User: The target is a DDE-domain transposase from Cyanophyceae, and the binder is a nanobody. How does the starting design sit?

Target: MLEQIEEVSIDLWLPYKDLVKELMPSAEVVADRFHVMKQINQELDEQRKAEKRAVEAQRNKKQKAEKEAKLEVLKRSKYSLLKNEKDLTETQKIKLEAIKENFPNLKKMQELKEEFRKIYETSENPTEGMLSISEWLAKSSSVFTKSCQTIRNWFGEIISYFERRTTNGVVEGINNKLKLIKRRGYGFRNFRNFWVRSMLSWHLVC

Starting nanobody: QVQLQESGGGLVQAGGSLRLSCAASGSSIITLAVGWYRQAPGKQREFVAISLKDMTYYAGSVKGRFTISRDNAKNTVYLQMNSLEPEDTAVYYCNVAKSGKQYWGQGTQVTVSA

Modelled complex:
């Protein structure tokens, strides 16, 4: 059963990769696109918070009105920066444009985040995906330091998404069960028994 | 406009080797992503290998047996196929990605007999 599985989509945690290779040696490991985008969004949100703290730390009385205006722009800004641009409400679009006018680094990062999402949505095969992600890394290395490191470490597994472009609820369930094994210290024997029972209860992605 | 011509296909016994070539014209491939794909009868075209500069990536089924390489002076990409198996039988296609566009060759037949 496990030897017949051709593809497994996993969270970006190295012991999951090692466990999958041991249990399903024929399976190709695919980095879950949701978790890659989550990493990028987390780093953008970290920068948003850092920009807010930098504005709050300003003490120059000549800049008081500018300080207050910039803080007002950042007020309730999280969703305007992090949501897919196509899903923004009109109010959120107006907020996003104000953020871009006042915070050049957030502008660059938000635009790069949208560019990476479009790579997932539009690349037709691994060849196109590899080119697009490599170009994105070159543009993004100065502002997405953590995300670029993660993408480089998992580059092959990220590119594997473009072979089939599949996302599967069963695969996400497997990732959740791997997290449970990690948290509880369950041995390989317990995981093997759990895995066989789970495979009997859903169709294989082959 | 990039044009691609594959060559080097043929009939080989299981365990044998072949080297495929993909000659490009109309643009240099030095900065481009170049890939090999294959399509067996009745199946969908599947990924085999890609190269971009010094980076390479292989499908799991061919890893360790196939090697992609380049000769930039000849504007040519190669696929060295070792330890061939009957399931490697397919038409092999070269492709190139350039700035939002992809280009494909017409393919070369590889047949691996038992």
């Amino acid at each position: 059963m496990l030897e017949q599985i051709e593809e497994v989509s996993i969270d970006l945690w190295l012991p999951y990769k090692d466990l999958v290779k041991e249990l399903m040696p024929s399976a190709e490991v695919v980095a879950d696109r949701f978790h890659v985008m989550k990493q990028i969004n987390q780093e953008l949100d970290e920068q948003r918070k850092a920009e807010k703290r930098a504005v709050e730390a300003q003490r120059n009385k000549k800049q008081k009105a500018e300080k207050e205006a910039k803080l007002e722009v950042l007020k309730r800004s999280k969703y305007s920066l992090l949501k897919n641009e196509k899903d923004l409400t009109e109010t959120q679009k107006i907020k996003l444009e104000a953020i871009k006018e006042n915070f050049p680094n957030l502008k660059k990062m938000q635009e790069l985040k949208e560019e990476f999402r479009k790579i997932y949505e539009t690349s037709e095969n691994p060849t196109e995906g590899m080119l697009s992600i490599s170009e994105w890394l070159a543009k993004s290395s100065s502002v997405f330091t953590k995300s670029c490191q993660t993408i480089r470490n998992w580059f092959g597994e990220i590119i594997s998404y473009f072979e089939r472009r599949t996302t599967n609820g069963v695969v996400e369930g497997i990732n959740n069960k791997l997290k449970l094994i990690k948290r509880r210290g369950y041995g390989f024997r317990n995981f093997r028994n759990f895995w066989v029972r789970s495979m009997l209860s859903w169709h294989l992605v082959c | 406009q990039v044009q691609l011509q594959e060559s080097g296909g043929g009939l080989v016994q299981a365990g044998g080797s072949l080297r495929l070539s993909c000659a490009a014209s109309g643009s240099s491939i030095i900065t481009l992503a170049v890939g090999w794909y294959r399509q067996a009868p009745g199946k969908q075209r599947e990924f085999v290998a890609i190269s971009l500069k010094d980076m390479t990536y292989y499908a799991g089924s061919v890893k360790g047996r196939f090697t992609i390489s380049r000769d930039n002076a000849k504007n040519t990409v190669y696929l060295q196929m070792n330890s061939l198996e009957p399931e490697d039988t397919a038409v092999y296609y070269c492709n190139v990605a350039k700035s939002g566009k992809q280009y494909w060759g017409q393919g070369t037949q590889v047949t691996v007999s038992a």

Expert: It lies across target helices spanning P126 to L131 and G156 to E163. Numbering sequentially along each chain, nanobody Y37, N95 and Q102 hydrogen-bond around target N125, T127 and E128. Nanobody A33, F47, I50, L52, M55 and A97 cover P126, T127, M130 and L131, while Y57 reaches the other helix. Every structure and binding outcome here is a computer model's judgment, with nothing measured.

User: The opening round tries N95->T in the nanobody's CDR3, where N95 hydrogen-bonds to and rests against target T127. Improvement or regression?

Expert: A large predicted regression. The model finds no dependable binding arrangement. Threonine is shorter and branched, so it may not reach T127 as the amide does.

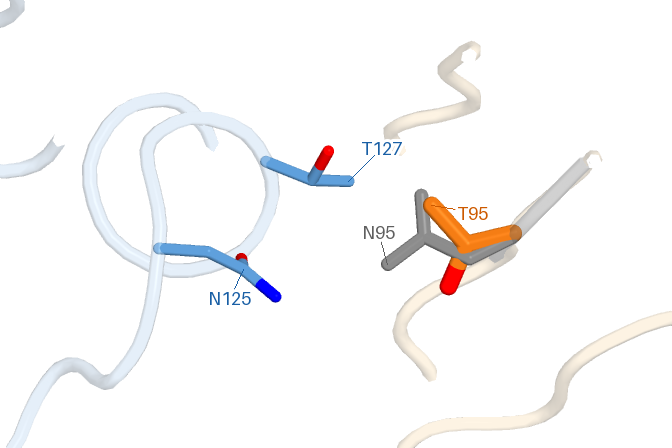
N95->T overlaid on the starting pose near N125 and T127, with the old side chain gray, the new one orange and target residues blue. The close-ups each come from a single predicted structure, whose polar contacts are dashed; only those that persist from model to model count as bonds in the text.

User: A59->P changes a CDR2 residue that grazes target E163. Does it damage the interface?

Expert: No, predicted binding benefits, making this the current lead. P59 only brushes target E28, but F47 gains a backbone hydrogen bond to E163 and I50 reaches I159. Y37 loses its bond to N125, and nanobody E46 approaches the like-charged E163. Proline may stiffen the backbone in a way that seats its neighbors better.

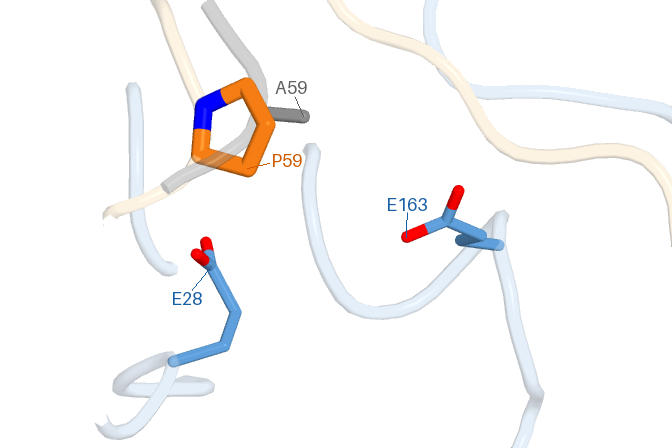
A59->P with target E28 and E163.

User: M55->L comes with Q102->F. In CDR2, M55 lies against target M130; in CDR3, Q102 bonds to N125 and E128. Does binding get worse or better?

Expert: Much worse, by prediction, with no reliable pose. Phenylalanine cannot make glutamine's hydrogen bonds, a plausible cause, though the leucine could also contribute.

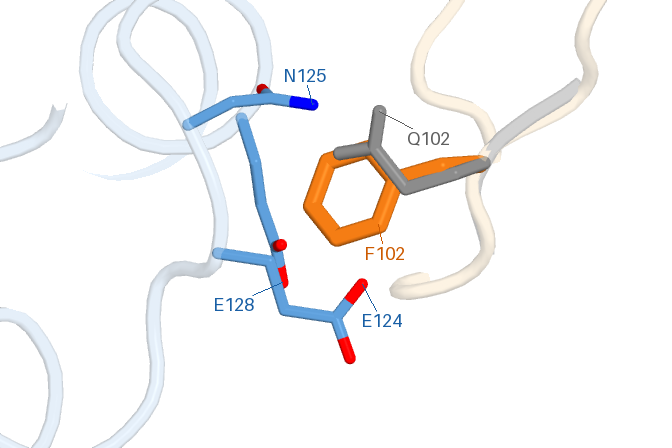
Q102->F overlaid on the lead's pose near target E124, N125 and E128.

User: Y57->L alters the CDR2 residue covering target G156 and I159. How does it stack up against the current lead?

Expert: Behind it in predicted binding. L57 covers the same residues, while I50 loses touch with I159. Packing may loosen in this setting, but the contacts explain little.

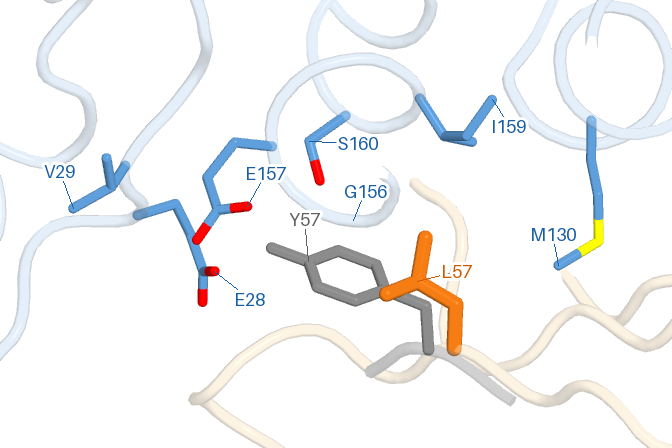
Y57->L with target G156, I159, S160 and their surroundings.

User: I50->W is paired with S99->N. I50 in CDR2 nestles against target P126, T127, M130 and I159, while S99 in CDR3 skims L131. Verdict?

Expert: Strongly detrimental, the model predicts, and it cannot place the binder convincingly. Tryptophan probably overfills a snug site, although the mutations are not tested separately.

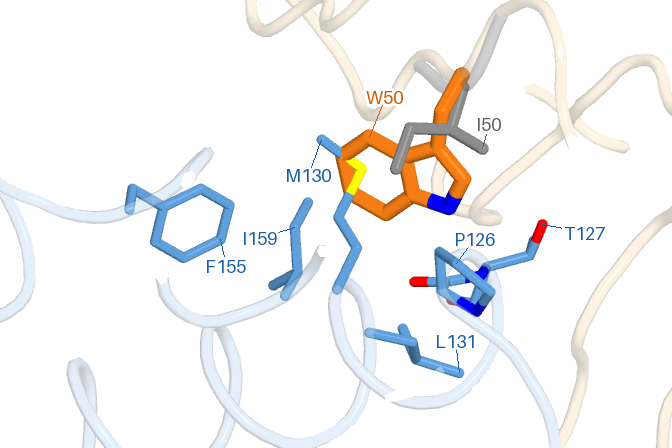
I50->W overlaid on the lead's pose among target P126, T127, M130 and I159.

User: L52->P comes with A97->P. L52 in CDR2 covers target M130 and L131, and A97 in CDR3 meets T127 and E128. Improvement or regression?

Expert: A steep regression in predicted binding, leaving no trustworthy pose. Proline removes a backbone hydrogen donor and restricts the chain, so either mutation could distort a contact loop.

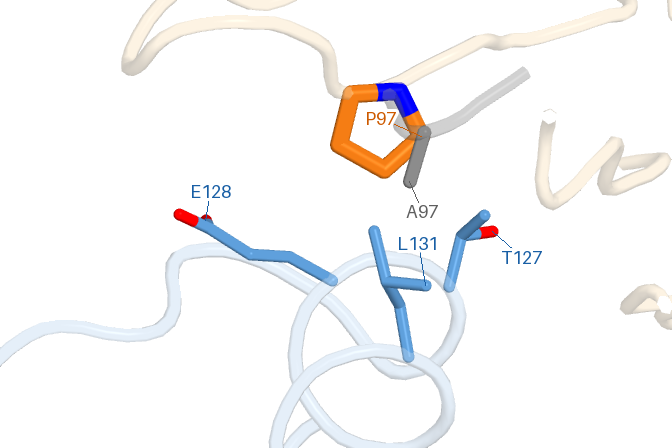
A97->P with target T127, E128 and L131.

User: Do T31->L and Q102->Y damage the interface? T31 in CDR1 hardly reaches target L131, and Q102 bonds to N125 and E128.

Expert: Yes, modelled binding suffers badly, and the placement becomes uncertain. As with phenylalanine, a ring at 102 may fit this polar patch poorly, but both rings arrive with a second mutation.

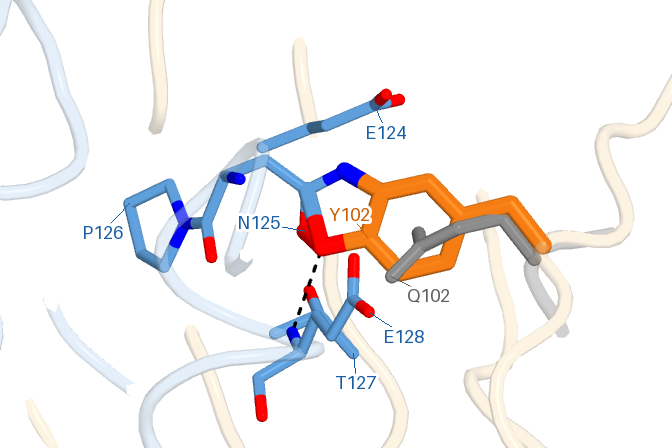
Q102->Y beside target E124 through E128.

User: Is binding worse or better with P59->L and N95->S? P59 brushes target E28, and N95 bonds to T127.

Expert: Far worse in the prediction, with no settled pose. Serine may fall short of T127, as proposed for threonine, but the helpful proline is also gone, so the cause is unresolved.

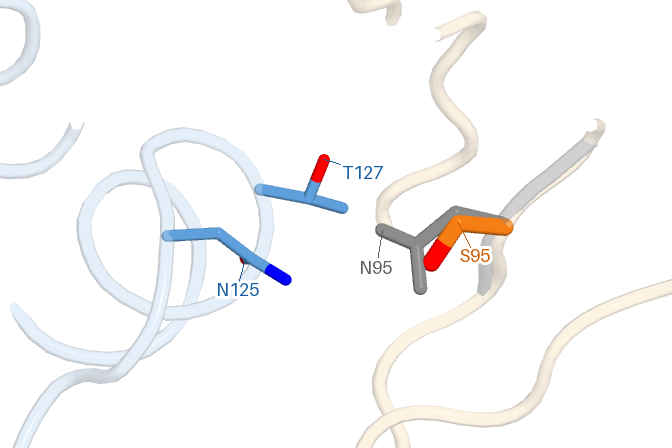
N95->S overlaid on the lead's pose near target N125 and T127.

User: N95->Q lengthens that same partner of target T127. How does it compare with the current lead?

Expert: It is predicted to trail. Q95 still bonds to and lies against T127, and new hydrogen bonds join Y37 to target N125 and Q102 to E124. However, A97 loses contact with T127. The extra length may push the surfaces out of their close fit.

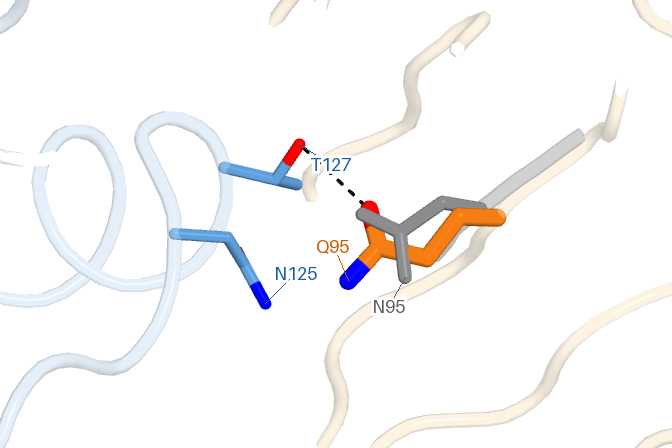
N95->Q with target N125 and T127.

User: What is the verdict on G35->R, at a CDR1 glycine just touching target T127?

Expert: Heavily detrimental, as computed, with no credible docking. The glycine probably leaves room for T127 that a long, charged side chain would occupy.

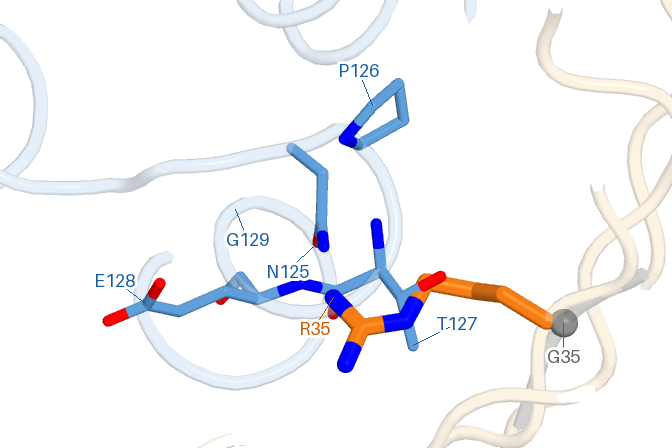
G35->R overlaid on the lead's pose beside target N125 through G129.

User: G100->F and Q102->N both alter CDR3. G100 has no consistent target contact, while Q102 bonds to N125 and E128 and leans on E128. Improvement or regression?

Expert: A predicted improvement, and the pair joins P59 in the current lead. N102 keeps the hydrogen bonds without leaning on E128, which F100 lightly touches. Nanobody E46 no longer sits close to target E163. A shorter amide and less repulsion may help, but neither mutation can take sole credit.

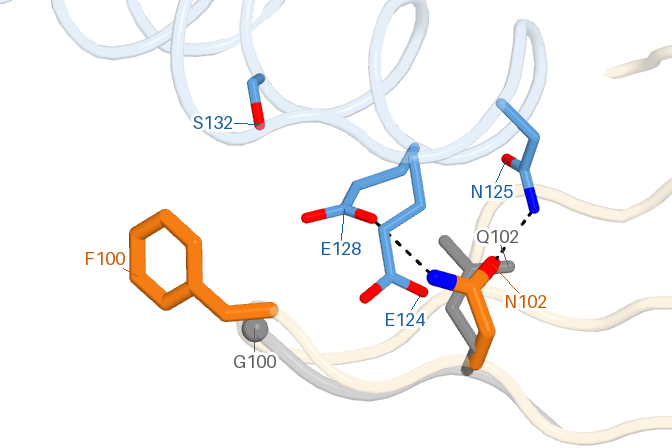
Q102->N and G100->F with target E124, N125, E128 and S132.

User: S51->R comes with Y57->L in CDR2. S51 grazes target M130, and Y57 covers G156 and I159. Is the interface damaged?

Expert: No, binding is expected to benefit, and both enter the current lead. R51 still only grazes M130, and L57 keeps the tyrosine's partners. N95 gains a bond to target N125, while I50 loses I159 and M55 loses M130. Y57->L alone was unfavorable earlier, so R51 or the intervening CDR3 mutations may change its effect; the contacts do not say which.

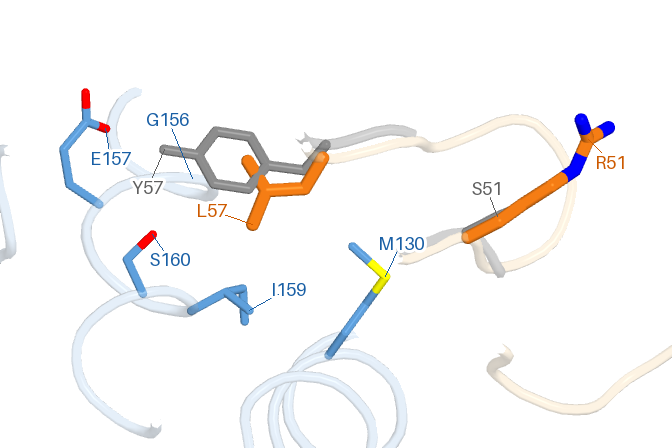
Y57->L and S51->R with target M130, G156, I159 and S160.

User: G35->L returns to the glycine next to target T127. Worse or better?

Expert: Much worse, the prediction says, without a dependable pose. Since uncharged leucine fares as arginine does, crowding is a likelier explanation than charge.

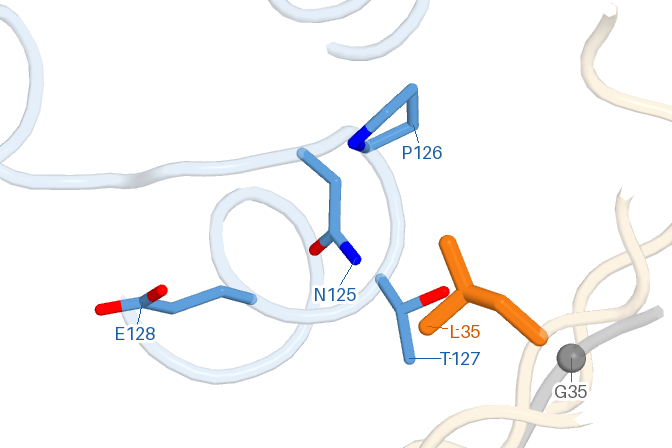
G35->L overlaid on the lead's pose beside target N125 through E128.

User: N95 now bonds to target N125 and T127. Where does N95->E stand against the current lead?

Expert: Far behind in modelled binding. E95 keeps those bonds, but A33 loses target L131 and N102 loses its bond to N125. Glutamate has glutamine's extra length and also brings negative charge toward a patch containing E124 and E128, which may explain the heavier penalty.

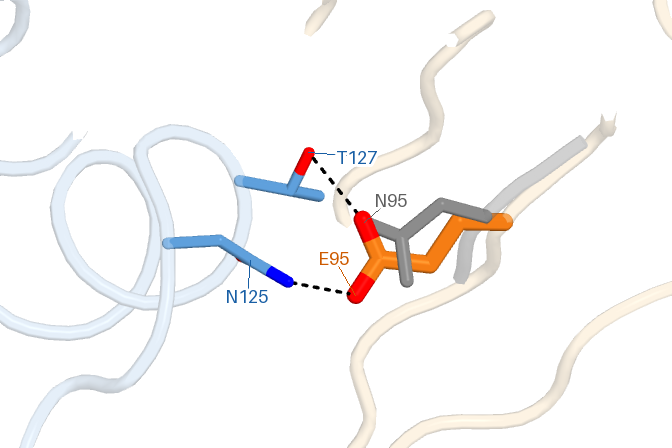
N95->E with target N125 and T127.

User: And the verdict on A97->W, where the alanine sits against target T127 and E128?

Expert: Severely detrimental in the prediction, with no convincing complex. A site that suits a methyl group probably cannot hold so large a ring system.

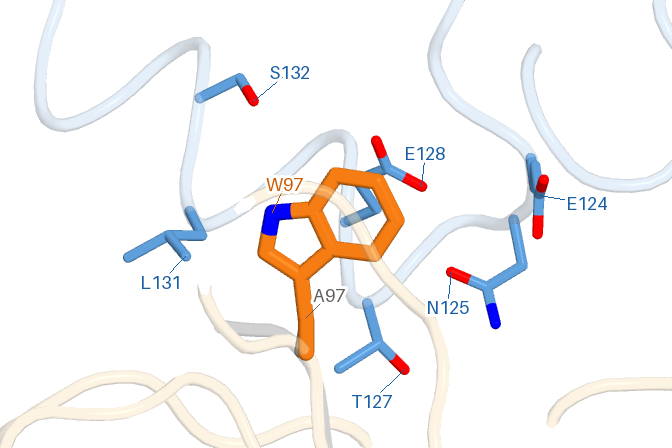
A97->W overlaid on the lead's pose near target T127, E128 and L131.

User: S99->R changes the CDR3 serine skimming target L131. Improvement or regression?

Expert: Neither; predicted binding is on par, so the current lead stays. R99 forms a salt bridge with target E135 but also nears the positive K139, and these effects may cancel.

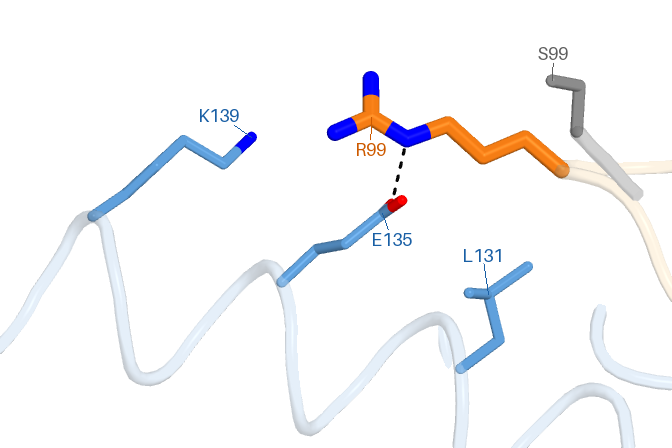
S99->R with target L131, E135 and K139.

User: Which design comes out best overall?

Expert: The one carrying S51->R, Y57->L, A59->P, G100->F and Q102->N. It has a confidently modelled interface and far better predicted binding than the start.

Final nanobody: QVQLQESGGGLVQAGGSLRLSCAASGSSIITLAVGWYRQAPGKQREFVAIRLKDMTLYPGSVKGRFTISRDNAKNTVYLQMNSLEPEDTAVYYCNVAKSFKNYWGQGTQVTVSA

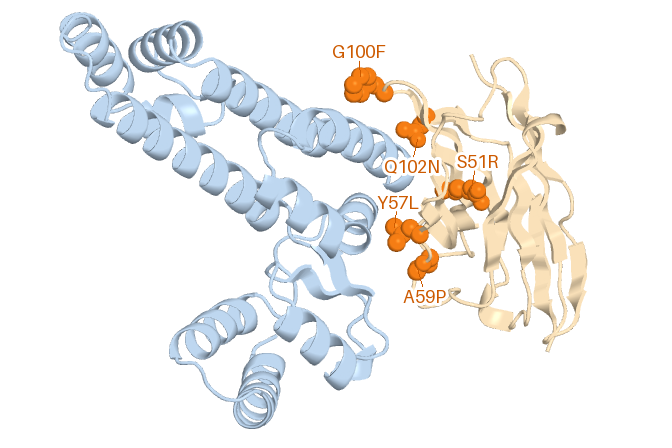
The whole final complex, with the target pale blue, the binder pale orange and side chains that differ from the start as orange spheres.

User: What does this target want from a binder?

Expert: The predictions favor a close fit around target T127. Nanobody Y37 bonds to it, and short, neutral amides at 95 and 102 serve the patch formed by N125, T127 and E128. Asparagine at 95 beats every replacement tried. Small residues, G35, A33 and A97, appear to leave the helix room.

Around this center, the best model uses hydrophobic F47, I50, L52, M55 and L57 to cover target P126, M130, L131, F155, G156 and I159. At the edges, Q44 and the R45 backbone bond to target R164, and the F47 and G60 backbones bond to E163 and E28 respectively. Proline at 59 is favored on its own, whereas R51 with L57, and F100 with N102, are supported only as pairs.

The predictions argue against bulk at 35 or 97, and against a changed length or negative charge at 95. Less certainly, because they come only in paired mutations, they disfavor tryptophan at 50, aromatic rings at 102 and prolines at 52 and 97.